Our target is a phosphohistidine phosphatase from Gammaproteobacteria, with this sequence: MQRLVLFRHGVAQDPDAGVSDVARALTDKGRKKTDKAARGLASMLGSVDVLVSSPLLRALQTTDLLEEQLHAGVRLESDLLEPAGSPEALLEWVAGQDAELLVLVGHEPLLNLVAGLALTGKPCSMLAFKKAGACLLEFPGKAAPGTGLLRWHMTPAQVPRPRSTEAD

The site is a patch of loops and helices, part hydrophobic and part charged. We start from an 82-residue minibinder: MNLEEIEEKARKLYVEGKKEYLDAKSYLKSDPEYTAIESQFGYQRAKKIYDLMIENGADPELIQKIKELAELFYNLVIKAGD

Here is the predicted structure of the unmutated complex.
């Protein structure tokens, strides 16, 4: 069984802000919302085997925030997670990993198309990822088209807020 | 696929891809999800042909045209996907 979390990067600078797309960074508000989502996600997940980021700055910064909350065995970067990436190539790469739980940080439309591929067998639009939103896909074996089960899909506002456990 | 077949696919792609690009772009405000998805598909088609052209030493002018088409789709993905 492989489990796959698809996580959309947090809110970043406007595309028209005069900064190259590669260099668009999370906004201050985007970092705060992403940190909350990361804490909630960590409360829902056990040990993460692989945490993978798109190489774009906004995804790397999102992944930094996730890494602070998640106990990942390995952290990687992959061009397969770029916004215009191939959903087929990404899912094939996931299947090839010796990993039971992967968290992938990427962009629309790719994440939606990968989810559609997993659920229906071909790339299609099925989910609406908000920035810092996520879904969990489960596969009975290695990830393969049309064999996925959607366990949940959440906006950052829908992610459970972890309770304070500061017991003195 | 031989070089002649690759270049013929590239010429067809350039003509049809430009039409597909303009169609996707026309929905940018009204249906940005459609624009993003159609542009991603266009980008992947152009990139696949571009990679084949590079690997087989195709006509540099045709390579440049396909590269520009891929860049148009990529930029539209970025604009529509955010």
């Amino acid at each position: 069984m492989q489990r796959l979390v698809l996580f959309r990067h947090g809110v970043a600078q406007d595309p028209d802000a005069g900064v190259s797309d590669v260099a668009r960074a999370l906004t201050d508000k985007g970092r705060k919302k992403t940190d909350k989502a990361a804490r909630g996600l960590a409360s829902m997940l056990g040990s993460v085997d692989v945490l993978v980021s798109s190489p774009l700055l906004r995804a790397l910064q999102t992944t930094d925030l996730l890494e602070e909350q998640l106990h990942a065995g390995v952290r990687l970067e992959s061009d397969l997670l770029e916004p215009a990436g191939s959903p087929e190539a990404l899912l094939e790469w996931v299947a090839g990993q010796d990993a039971e739980l992967l968290v992938l940080v990427g962009h629309e439309p790719l994440l939606n198309l990968v989810a559609g591929l997993a659920l229906t067998g071909k790339p299609c639009s099925m989910l609406a990822f908000k920035k810092a939103g996520a879904c969990l896909l489960e596969f009975p074996g290695k990830a393969a088209p049309g064999t996925g089960l959607l366990r949940w899909h959440m906006t950052p506002a829908q992610v459970p807020r972890p309770r304070s456990t500061e017991a003195d | 696929m031989n070089l002649e077949e690759i270049e013929e696919k590239a010429r067809k792609l350039y003509v049809e891809g430009k039409k597909e690009y303009l169609d996707a772009k026309s929905y940018l405000k009204s249906d940005p999800e459609y624009t993003a998805i159609e542009s991603q598909f266009g980008y992947q088609r152009a990139k696949k042909i571009y990679d084949l052209m590079i690997e087989n030493g195709a006509d540099p002018e045709l390579i440049q045209k396909i590269k520009e088409l891929a860049e148009l789709f990529y930029n539209l993905v970025i604009k529509a996907g955010d």

Nobody has measured binding here; every structure and outcome is a computed prediction. The binder's second helix lies across target A84, P109 and L113, while its third helix and tail reach toward target D21, R8 and R24. Each round makes substitutions in the parent, the best binder so far, and is judged against it.

We begin with E33→P/Y43→F. E33 hydrogen-bonds to target N112 and S125, and Y43 rests against target A84. Predicted binding is essentially unchanged, so the parent stays. Proline makes no lasting contact and phenylalanine still meets A84, suggesting those hydrogen bonds and the tyrosine hydroxyl contribute little.

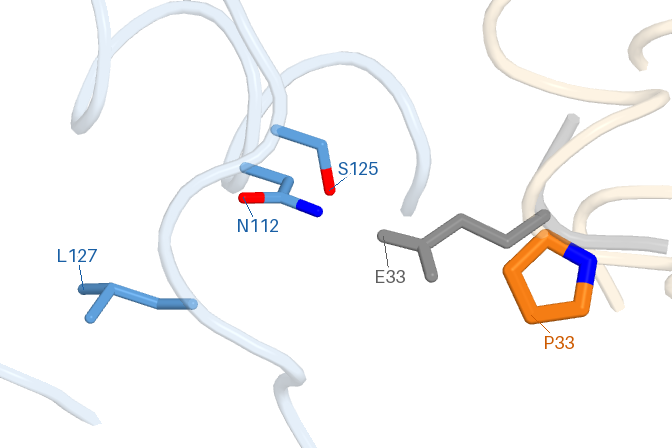
E33→P, with the old side chain gray, the new one orange, and target N112, S125 and L127 blue. Only one of the repeated predictions is pictured each time, with dashes for its possible hydrogen bonds; only those that persist from model to model count as bonds in the text.

Round two is Q40→H/V77→M. Q40 hydrogen-bonds to the target backbone at A84 and G85; V77 touches target P83, A84 and P109. The result is a predicted gain, and both carry forward. Histidine bonds to the backbone at P83 and G85, while methionine keeps valine's neighbors. Either may fit this patch more closely.

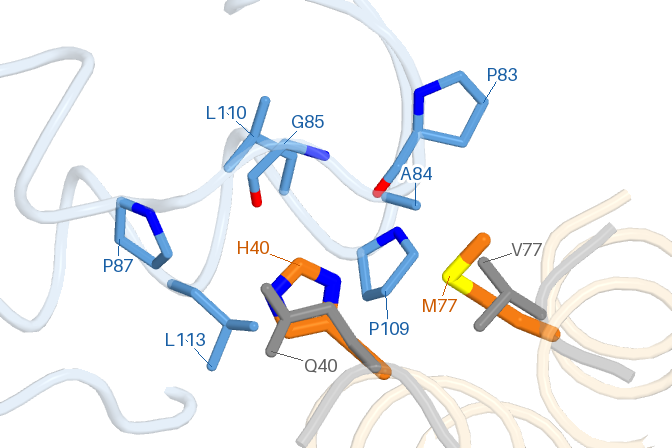
Q40→H/V77→M beside target P83, A84, G85 and P109.

Next comes Q44→R/G81→M. Q44 hydrogen-bonds to the backbone of target A84, and G81's backbone bonds to target R8. This is predicted to improve binding and becomes the parent. Arginine hydrogen-bonds to target S86 and forms a salt bridge with target E88; methionine keeps the backbone bond and reaches target E108. Both plausibly help by extending the interface.

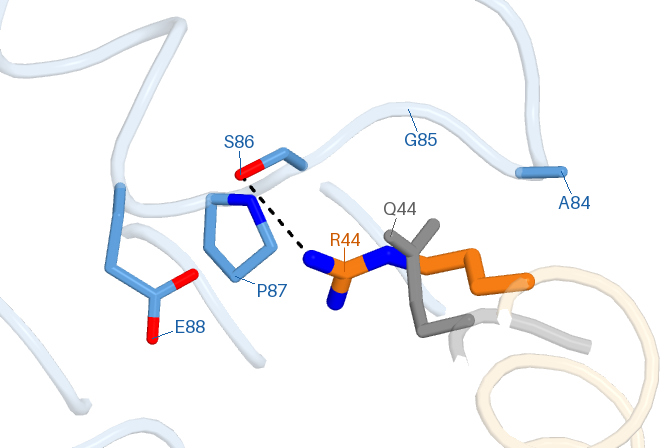
Q44→R near target A84, S86 and E88.

Round four tries E33→D/R44→T, where E33 bonds to target N112 and S125, and R44 engages target A84, S86 and E88. We get a predicted loss. Neither replacement holds a contact, probably for lack of reach.

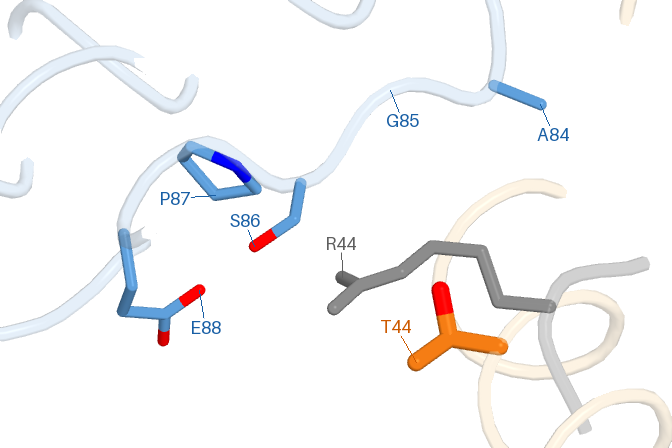
R44→T beside target A84, S86 and E88.

Now consider A36→P/D82→E. A36 sits against target P109, and D82 forms salt bridges with target R24 and K131. The pair is predicted to impair binding. Those contacts survive, but binder E33 loses its bond to target N112. Perhaps proline, lacking a backbone NH, disturbs the helix.

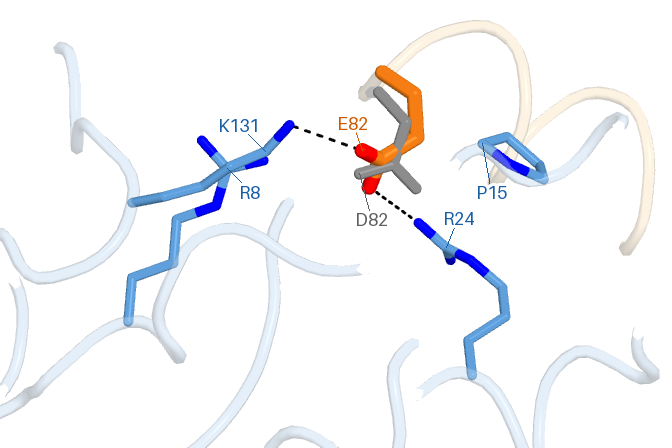
D82→E among target R8, P15, R24 and K131.

With A36→N/R44→N, we change the alanine on target P109 and the arginine on target S86 and E88. A predicted loss follows. N36 adds contact with target E108 and N44 bonds to the backbone of target A84, which apparently cannot make up for arginine's contacts. Binder I37 also leaves target L113.

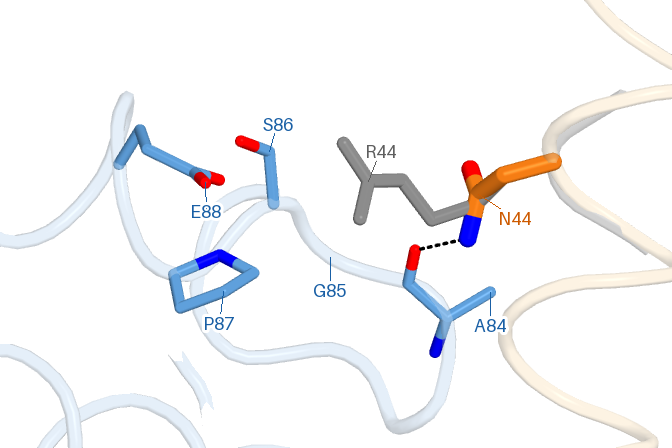
R44→N near target A84, S86 and E88.

Round seven, E33→R/A36→M, alters the glutamate bonded to target N112 and S125 and the alanine against target P109. The predicted loss is large. Arginine keeps only the S125 bond, and methionine still touches P109. Such modest contact changes hardly explain the drop, though two bulkier side chains may crowd this edge.

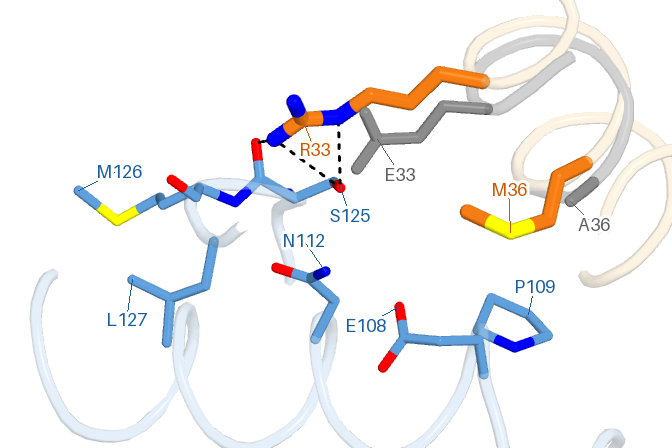
E33→R/A36→M facing target E108, P109, N112 and S125.

What about E33→M/A46→V? Besides its hydrogen bonds, E33 lies near the negative charge of target E108; A46 has no lasting target contact. This is a predicted gain, and we keep both. Methionine rests on target N112, valine stays off the interface, and binder R44 loses its salt bridge. Relief of charge repulsion may help, although valine could act within the binder.

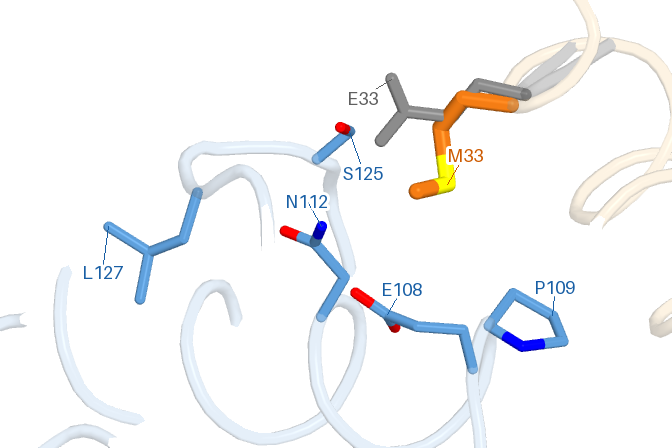
E33→M beside target E108, N112 and S125.

Round nine brings I37→Y/M77→K. I37 lies against target L113 and S125, and M77 against target P83, A84 and P109. This is predicted to impair binding severely. The binder can no longer be placed reliably, so we cannot read new contacts. A bulky ring, a charge on a nonpolar patch, or both could be responsible.

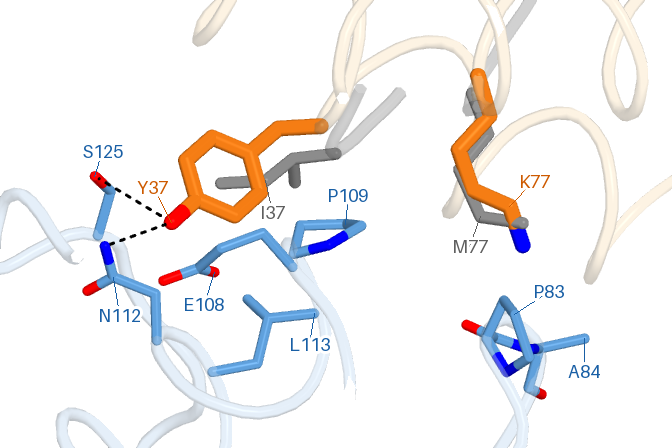
I37→Y/M77→K with target P83, A84, P109, L113 and S125.

We turn to H40→Q/R44→E. H40 bonds to the target backbone and touches target A84, P109 and L113; R44 rests on target S86. Here we see a large predicted loss. Glutamine still finds backbone partners, but both it and binder F41 lose L113. Glutamate holds no contact, possibly repelled by target E88.

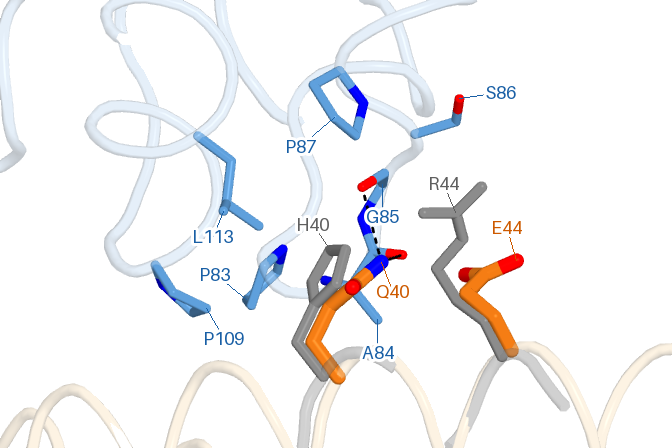
H40→Q/R44→E near target A84, G85, S86 and L113.

In F41→T/K79→R, the phenylalanine touches target L113, while the lysine has no stable target partner. Predicted binding holds about level, and the parent stands. Neither new residue engages the target, so F41's contact seems dispensable.

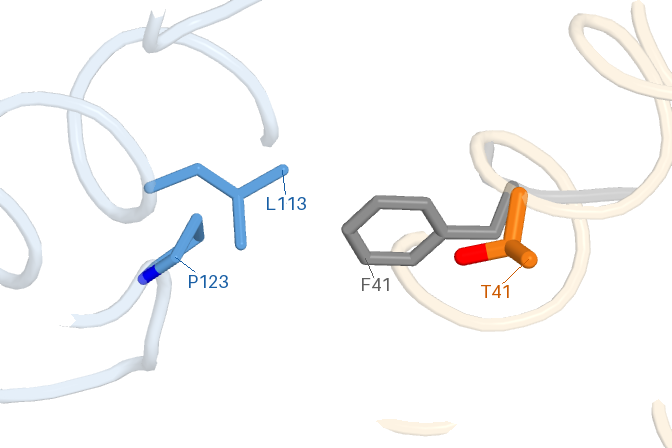
F41→T beside target L113 and P123.

Round twelve is R44→N/M81→Y. R44 meets target S86, and M81 contacts target R8 and E108. Together they give a predicted loss. Asparagine bonds to the backbone of target A84 and tyrosine adds packing against R8, while binder D82 trades its bridge to target K131 for one to target R58. Either the rearranged tail or the missing arginine may be the cost.

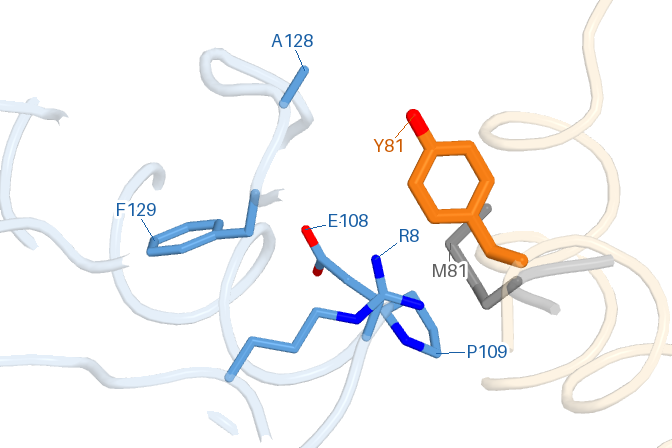
M81→Y among target R8, E108 and P109.

Then we have Y74→R/I78→V. Y74 now hydrogen-bonds to target D21, and I78 nestles among target P15, D21 and P83. The substitutions are predicted to impair binding. Arginine forms a salt bridge with D21, but valine misses both prolines, suggesting the charge pair cannot replace the lost packing.

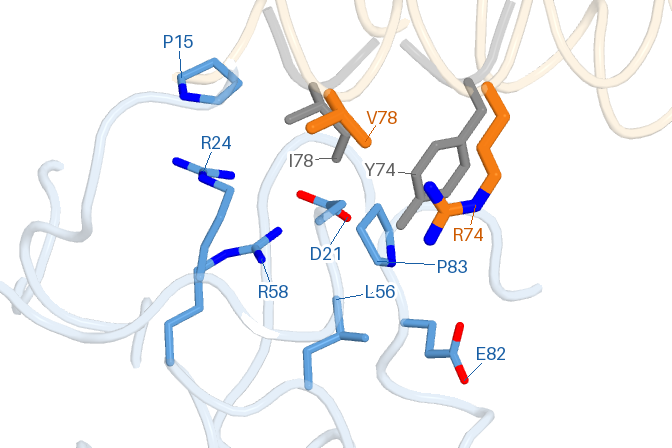
Y74→R/I78→V near target P15, D21 and P83.

Round fourteen, H40→R/Y74→F, changes the residues hydrogen-bonded to target P83 and G85, and to target D21. The outcome is a predicted loss. Arginine keeps only the G85 bond, and phenylalanine touches D21 without a hydroxyl to offer. Either missing bond could matter.

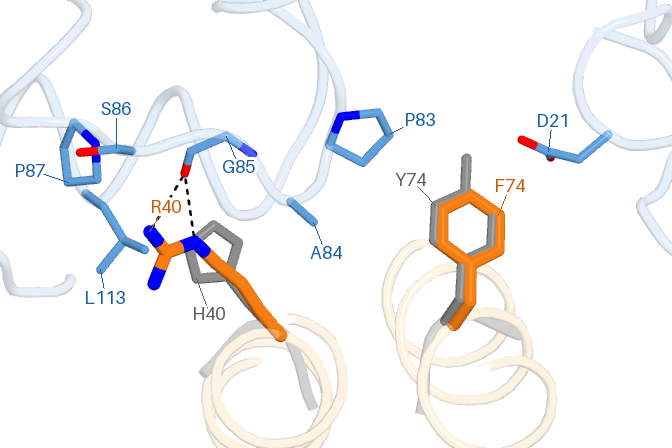
H40→R/Y74→F with target D21, P83 and G85.

Take I37→L/Y74→R next, with I37 on target L113 and S125, and Y74 on target D21. This is predicted to impair binding. Leucine retains only L113, and arginine this time merely grazes D21, so both positions probably fit more loosely.

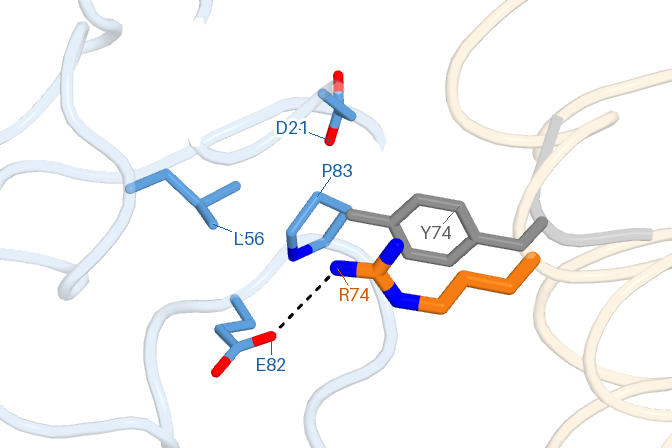
Y74→R beside target D21, L56 and E82.

Round sixteen is R44→P/I78→L. R44 touches target S86; I78 spans target P15, D21 and P83. It comes out as a predicted loss. Proline contacts nothing and may strain the second helix, while leucine, branched differently from isoleucine, misses P15.

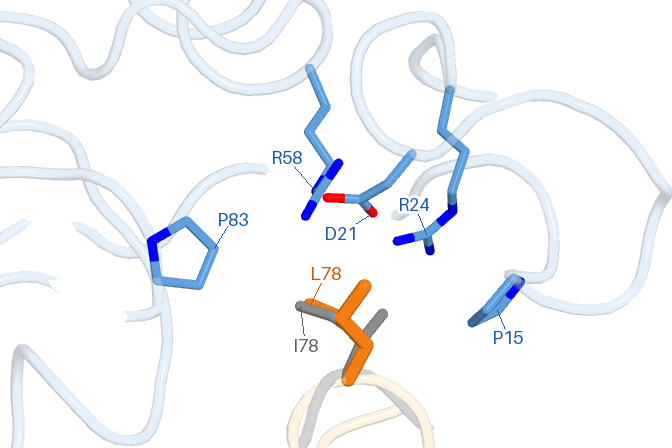
I78→L among target P15, D21 and P83.

Now M33→E/I78→P replaces the methionine on target N112 and that same isoleucine between target P15 and P83. A large predicted loss results. Glutamate bonds to target S125, proline touches only target D21, and binder Y74 lets go of D21. A distorted third helix is a plausible cause, though the restored charge may contribute.

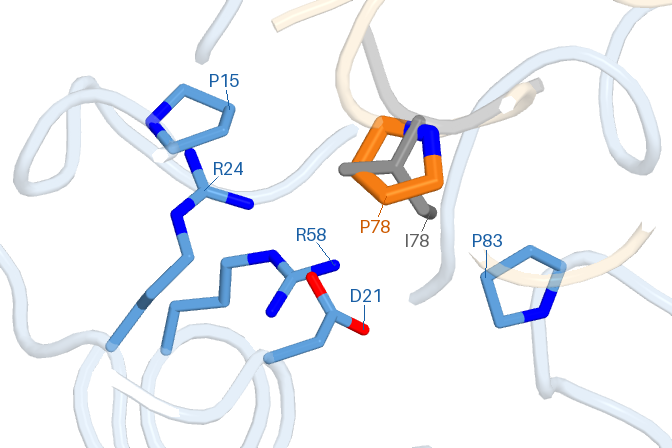
I78→P near target P15, D21 and P83.

The best design is therefore the parent from round eight, carrying E33→M/Q40→H/Q44→R/A46→V/V77→M/G81→M. It shows a large predicted gain over the start, with a confidently modelled interface. Here is its sequence: MNLEEIEEKARKLYVEGKKEYLDAKSYLKSDPMYTAIESHFGYRRVKKIYDLMIENGADPELIQKIKELAELFYNLMIKAMD

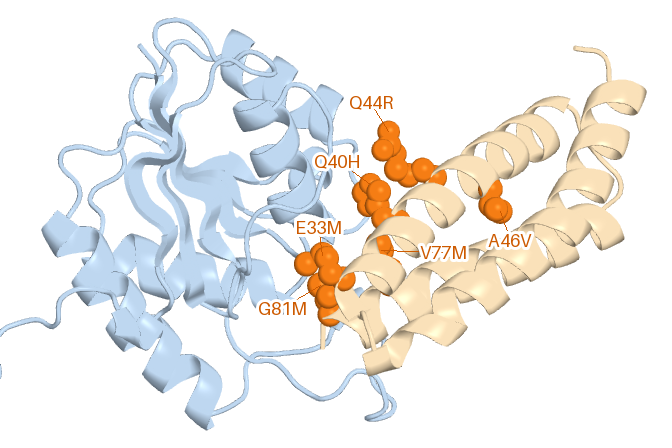
The final complex, with the target pale blue, the binder pale orange, and side chains that differ from the start as orange spheres.

So what does this target want? Substitutions always came in pairs, so preferences at single positions are inferences. At the center, the predictions favor binder H40, which combines packing with hydrogen bonds to exposed target backbone. Around it they favor nonpolar side chains: a small A36 on target P109, I37 on target L113, M77 across target P83, A84 and P109, and I78 reaching target P15.

Toward the edges, they favor methionine at binder positions 33 and 81, arginine at 44, a tyrosine at 74 bonded to target D21, and aspartate at 82 facing target R24 and K131. Binder F41 and the hydroxyl of Y43 appear less important. The predictions argue against proline at binder positions 36, 44 or 78, extra bulk at 36 or 37, a short or acidic residue at 44, and a charge at 77.